Here is our target, a DUF503 domain-containing protein: MRMWRSYESPVFGILMLEIKVQGAKSLKDRRQVFRSLQTLLRKRWNVSVTDLGPSGSWSDLAMAVGIVGSSFDSVEDTLSDVMRFLNMKEELSEFSIVRMKREVEKYDVF

And here is the nanobody we started from: QVQLQESGGGLVQAGGSLRLSCAASGRTDGISLMAWFRQTPGKEREFVAAINWRRGRLLYADSVKGRLTISRGNAKNTVSLQMNVLKPDDTAVYYCAARVSSYSYDAFYWGQGTQVTVSS

The predicted pose of the binder on its target:
């Protein structure tokens, strides 16, 4: 059987994290945790990383990591690698990931 | 796969106490954190407390510190939430959660929730 498709459908993945920063004494401490994680993640993977707030909190950090790819498997594998890395950093740092949600979706653009 | 079963919810008067329990079953050897969240209708689930399993680190939302205490339960892979000096604002469905972290797998599991109602 012959099937014609001129374009791959993009696959989007997102990892949403709720993090408690231990021993934070200022907004600067929280920001430093986020910036460190953002830098480390983007150095290792082609991902977008953003701070979701809440603003004004010293110890609560919600953040998201996003990726686009051309297959479910590659996006899923990358998000799993990101989580493994974050779990390792958690062990060595004064923060804890208290909630995690991941979603992977195929998106029809045409 | 991890299954979580909450118990201990109910109706209690303001100022009273209640103890919630959650037991994890299934493939529990990779549990790295167990936590309590709560939700009122129309609002997002809110973090309450957690135990980081490896280091025994206890974590609390600022809103509950000093009144709610998370601890390991008597049975393996069990956590409790002792709730003291309860207020009507503590009324919510309380969810147990577990994070599983293994070499090839990360997942976050939820219980079905238990209702806590605090009357004035």

Residues are numbered sequentially along each chain, with no antibody scheme. Every structure and binding effect here came from computation, not measurement.

The site combined a target helix carrying R84, N87, E90 and E91, a strand running from F95 to M100, and nearby K20 and Q22. The binder's CDR3 spanned helix and strand, its CDR2 faced the acidic E91 and E94, and its framework residues F37, F47 and W110 lay against the target's V98 and R99. Each mutant was built on, and compared with, the best design so far, which I'll call the template. Mutations always refer to the binder.

## Mutant 1

Predicted binding after W53Y/D106L/A107Y was stronger. In CDR3, D106 had rested on the target's M83 and hydrogen-bonded to N87; leucine lay against N87 and I97, plausibly suiting that partly greasy surface better than a charge. Neither new tyrosine made steady contact. In CDR2, N52 gained a hydrogen bond to the target's S96, and R54 engaged N87 and E90. We couldn't divide the credit, and all three mutations entered the template.

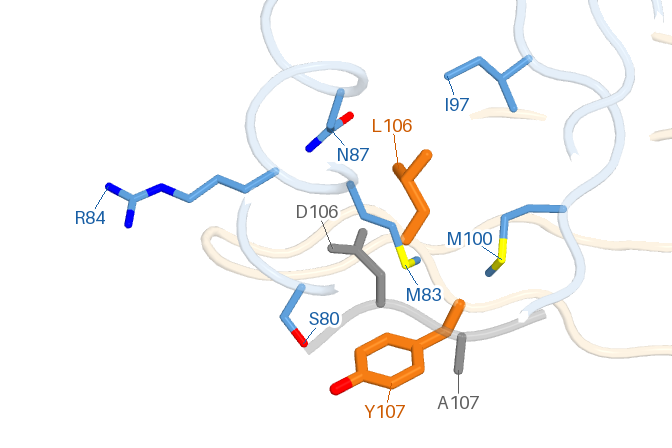
D106L/A107Y near the target's M83, N87, I97 and M100, with old side chains gray, new ones orange and target residues blue. The close-ups each come from a single predicted structure, whose polar contacts are dashed; the text follows the consensus of the predictions, so the two can differ.

## Mutant 2

S104G, placed in the template, shifted predicted binding favorably. This CDR3 serine had only grazed the target's S80 and R84. Glycine hydrogen-bonded to N87 through its backbone, and neighboring Y105 settled onto the target's M83 and R84, although L106 left I97. Glycine's flexibility probably let the loop fit the helix more closely. We kept it.

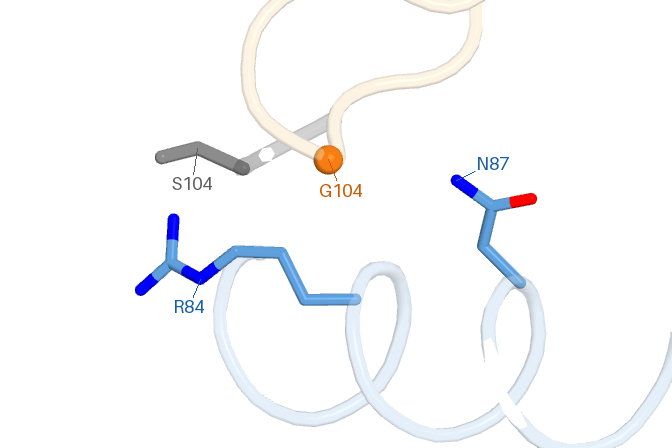
S104G beside the target's R84 and N87.

## Mutant 3

The short version for R55L/R99T: likely much worse binding. Both arginines had paired with target acids, R55 in CDR2 with E94 and R99 in CDR3 with E90, and both had bonded to target backbone. The mutant had no reliable docked structure, so I can only infer that shorter, neutral residues couldn't replace those links.

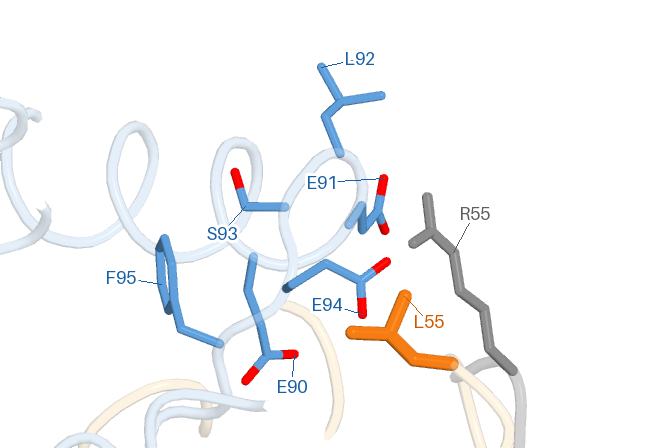
R55L laid onto the earlier pose, near the target's E90, E91 and E94.

## Mutant 4

With S101Y/F108P in CDR3, predicted affinity fell sharply, and the binder could not be placed with confidence. S101 had just brushed the target's N87, while F108 had covered the strand from I97 to M100. Tyrosine may have crowded the helix, or proline may have bent the loop and given up that cover.

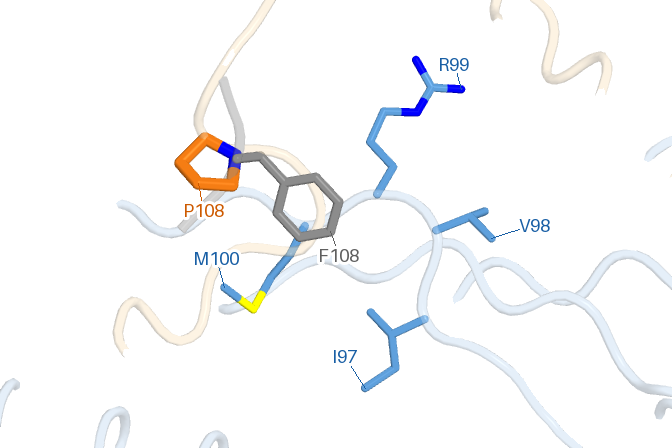
F108P laid onto the earlier pose, against the target's I97 through M100.

## Mutant 5

The R99P/Y105N mutant was predicted to bind far less tightly than the template. Again, no dependable pose emerged. Proline could not supply the binder's R99 links to the target's E90 and I97 backbone, and asparagine lacked the ring that Y105 had laid across S80, M83 and R84. Either loss might have sufficed.

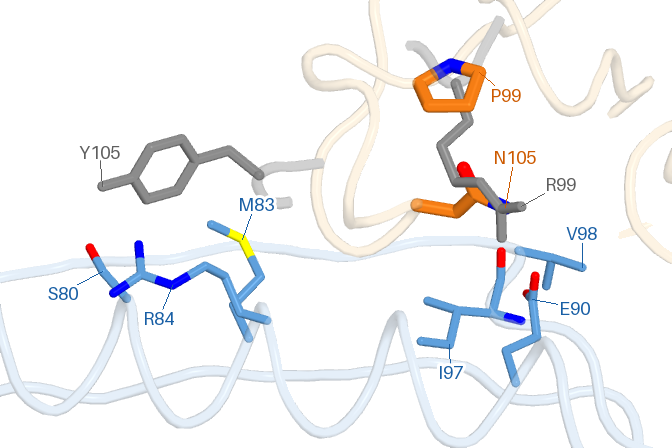
R99P/Y105N laid onto the earlier pose, near the target's S80, M83, R84, E90 and I97.

## Mutant 6

Modelled binding after A50I/S101G was much weaker. In CDR2, A50 had hardly reached the target's V98; isoleucine pressed on K20, S96 and V98, while G101 had no steady contact. The binder shifted, with CDR3 finding the target's E76 and R102 and framework residues F37, R45 and F47 losing contacts along the strand. Perhaps the extra bulk levered the framework away, though glycine could have contributed.

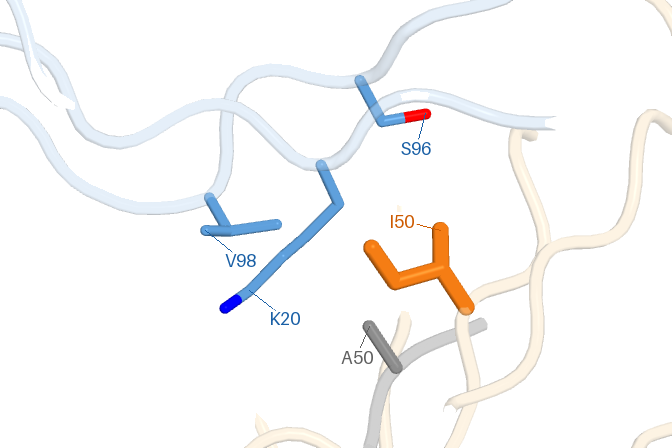
A50I against the target's K20, S96 and V98.

## Mutant 7

Putting L33W/N52R into the template shifted predicted binding very unfavorably, leaving no trustworthy pose. L33, in CDR1, had lightly touched the target's I97 and V98, and N52 had hydrogen-bonded to E90 and S96. Arginine might seem a natural partner for E90, but both replacements were larger, and there may have been no room.

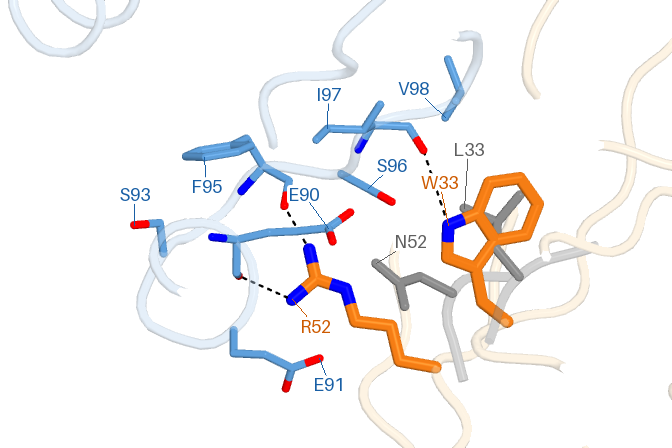
L33W/N52R near the target's E90, S96, I97 and V98.

## Mutant 8

For N52S/R54K, the forecast was much worse binding. Serine lost N52's hydrogen bonds to the target's E90 and S96. Lysine merely leaned on E91, where R54 had bonded to N87 and paired with E90. The binder's R55–E94 salt bridge and G104–N87 bond to the target went too. Keeping polarity and charge was apparently not enough; this network seemed to need particular lengths and shapes.

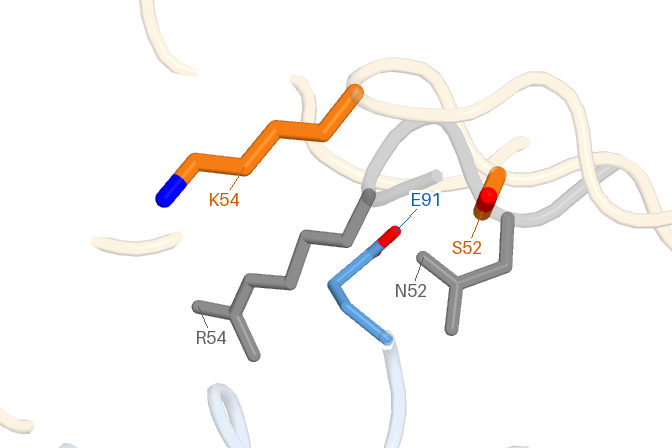
N52S/R54K near the target's E91, with the old binder laid onto the new pose.

## Mutant 9

When the binder carried R55K/F108I, its predicted affinity rose. R55 had bonded to the target's E91 backbone and paired with E94. Lysine instead hydrogen-bonded to Q22 and the backbone of E90, S93 and F95. That is where the helix turns into the strand, and a compact ammonium group could suit the carbonyls there. I108 kept the target's R99 and M100 but released I97 and V98. Both mutations joined the template.

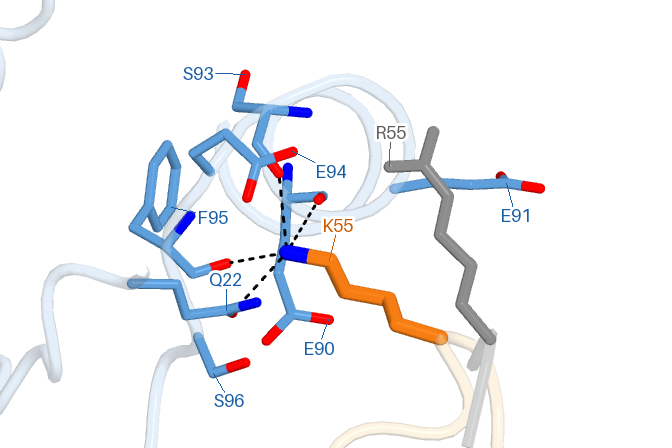
R55K among the target's Q22, E90, S93, E94 and F95.

## Mutant 10

The S101N/G104P mutant was expected to bind less tightly than the template. Both CDR3 positions had been hydrogen-bonding to the target's N87. Now asparagine only skimmed it, proline only skimmed S80 and R84, and the binder's Y103 lost its backbone bond to R84. A rigid proline with no backbone NH could explain this, but asparagine shared the suspicion.

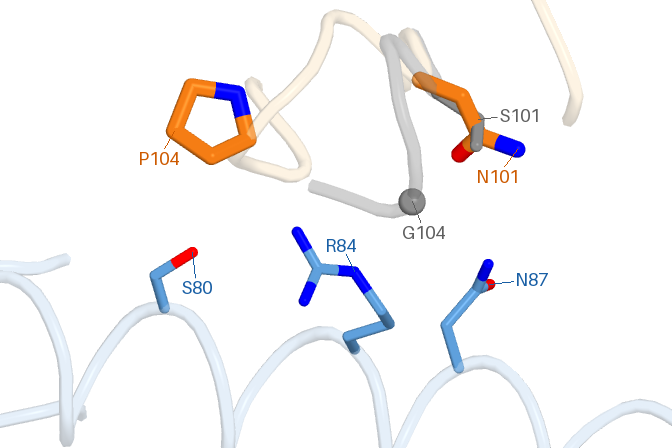
S101N/G104P near the target's S80, R84 and N87, with the old binder laid onto the new pose.

## Mutant 11

Predicted binding after Y103G was about the same. This CDR3 tyrosine had held the target's R84 through its backbone, and glycine did likewise, so the ring appeared dispensable. The binder's Y105 picked up the target's R102 without evident benefit, and the template stayed as it was.

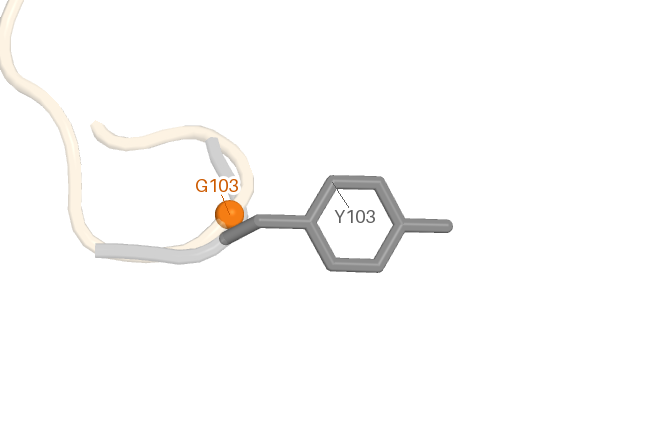
Y103G, with no target residue close enough to draw.

## Mutant 12

R54S/K55T/S101A, introduced into the template, moved modelled binding in an unfavorable direction. R54 had gripped the target's N87 and E90, K55 the turn after the helix, and S101 the same N87. Their replacements only grazed E91, E90 and N87, respectively. New contacts, from the binder's R57 to Q22 and Y105 to R102, apparently couldn't repay the lost hydrogen bonds and charge.

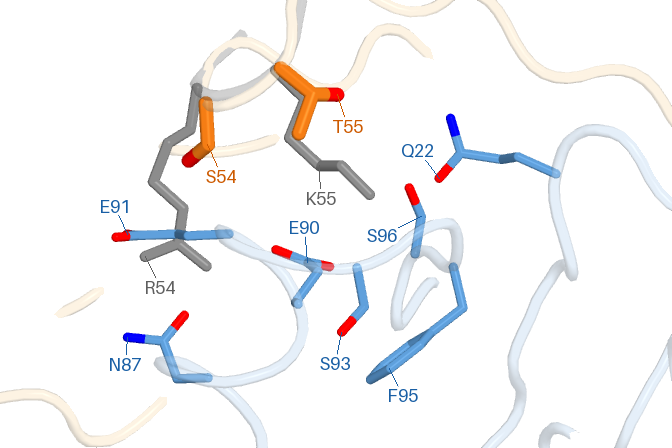
R54S/K55T near the target's Q22, N87, E90, E91, S93 and F95.

## Mutant 13

In short, K55G likely meant far worse binding. Glycine removed the side chain that had reached the target's Q22 and the backbone of E90, S93 and F95, and no convincing complex was found. Because this mutation came alone, it pointed directly to position 55 as an anchor, although added loop flexibility may also have hurt.

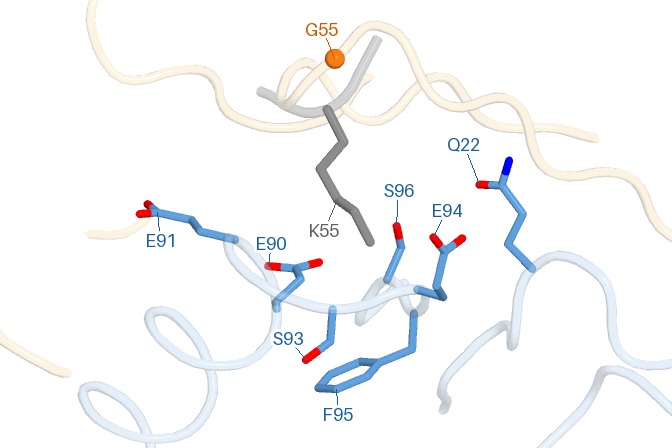
K55G beside the target's Q22, E90, S93 and F95.

## Mutant 14

With the reversion I108F, expected affinity held roughly steady. Phenylalanine regained the target's I97 and V98 alongside R99 and M100, while a few contacts elsewhere slipped, including the bond from the binder's K55 to Q22. Either hydrophobic residue seemed adequate, which suggested that R55K had driven the gain in mutant 9. The template retained isoleucine.

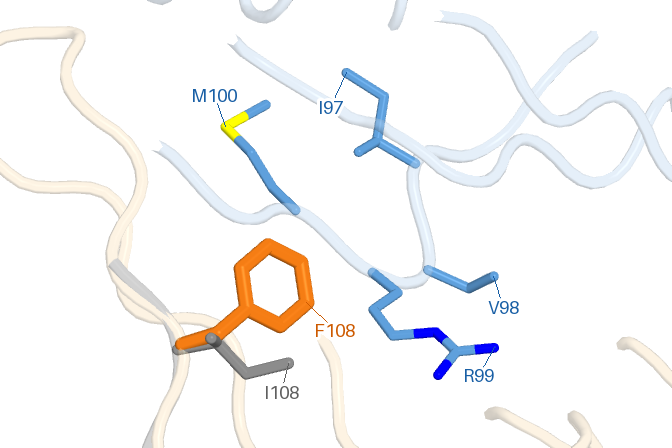
I108F against the target's I97 through M100.

## Mutant 15

The Y103M mutant was predicted to bind about as tightly as the template. Methionine preserved the backbone hydrogen bond to the target's R84, and its flexible, hydrophobic side chain found no new partner. We stayed with tyrosine.

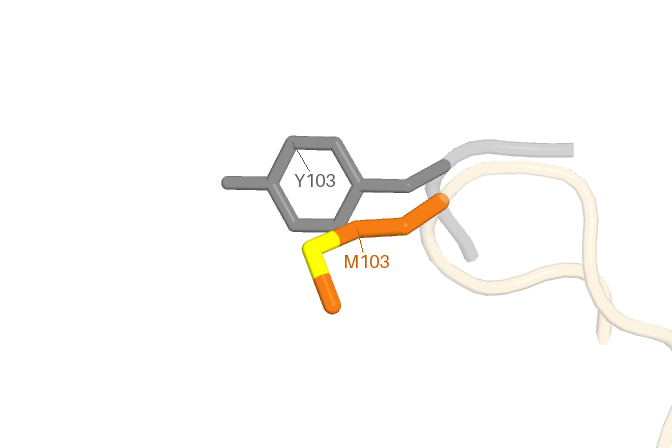
Y103M, with no target residue near enough to show.

## Mutant 16

Computed binding after L33F was much weaker. Phenylalanine made firmer contact with the target's V98 than leucine had, but the binder's F37 lost that same residue. In CDR2, R54 gained a salt bridge to E91 while losing the N87 backbone, and K55 lost Q22. The ring may have wedged the interface out of register, though these modest changes didn't fully explain so large a drop.

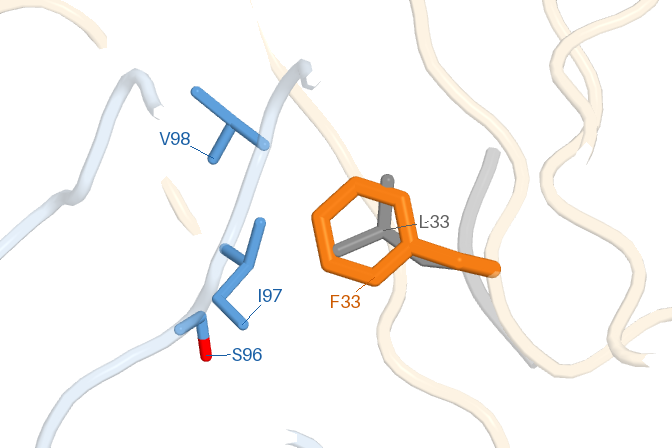
L33F against the target's S96, I97 and V98.

## Mutant 17

Y103K, placed in the template, left predicted binding about where it was. Lysine made the same backbone bond to the target's R84 as tyrosine had. Even a positive charge brought no evident penalty, presumably because the side chain pointed away from the target. It was not carried forward.

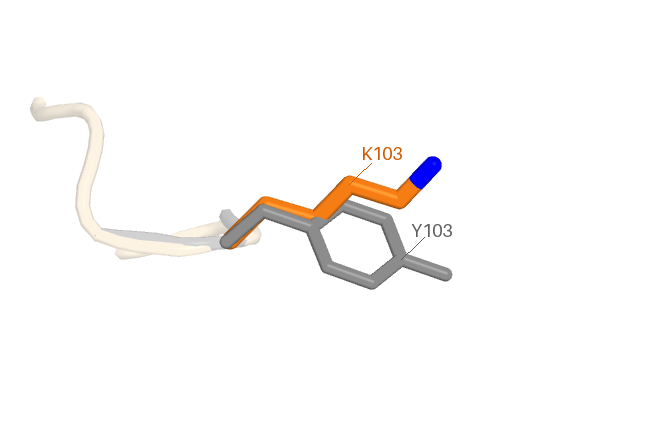
Y103K, with no target residue within drawing range.

## What the target wanted

The best design was mutant 9, carrying W53Y/R55K/S104G/D106L/A107Y/F108I. It had a confidently modelled interface and was predicted to bind far better than our starting nanobody.

Its sequence was: QVQLQESGGGLVQAGGSLRLSCAASGRTDGISLMAWFRQTPGKEREFVAAINYRKGRLLYADSVKGRLTISRGNAKNTVSLQMNVLKPDDTAVYYCAARVSSYGYLYIYWGQGTQVTVSS

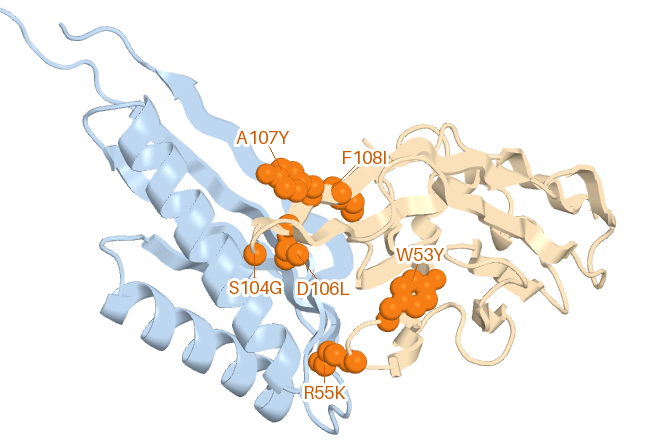
The final complex, with the target pale blue, the binder pale orange and side chains that differ from the start as orange spheres.

So what did the predictions favor? Around the target's E90 and the turn beyond it, they favored precisely placed hydrogen-bond donors and positive charge. The clearest case was the binder's position 55, where lysine appeared better than arginine. N52, R54 and R99 completed that network, although they were only ever replaced alongside other mutations.

Along the target's helix, the favored CDR3 had a small polar S101 and a flexible G104 bonding to N87, an aromatic Y105 on R84, and a hydrophobic L106 by M83. Position 103 worked through its backbone and accepted every side chain tried. Along the target's V98 to M100, the favored binder offered hydrophobic cover from F37, F47, W110 and either isoleucine or phenylalanine at 108. Its framework added bonds from R45 to the target's R99, and from Y60 and D62 to K20.

The predictions argued against extra bulk at the binder's position 33, and possibly at 50 and 52, and against stripping the charges from 54, 55 or 99. Every mutant that put proline into CDR3 also fared worse, though none tested it alone. Above all, they favored reaching the target's polar groups without crowding its strand.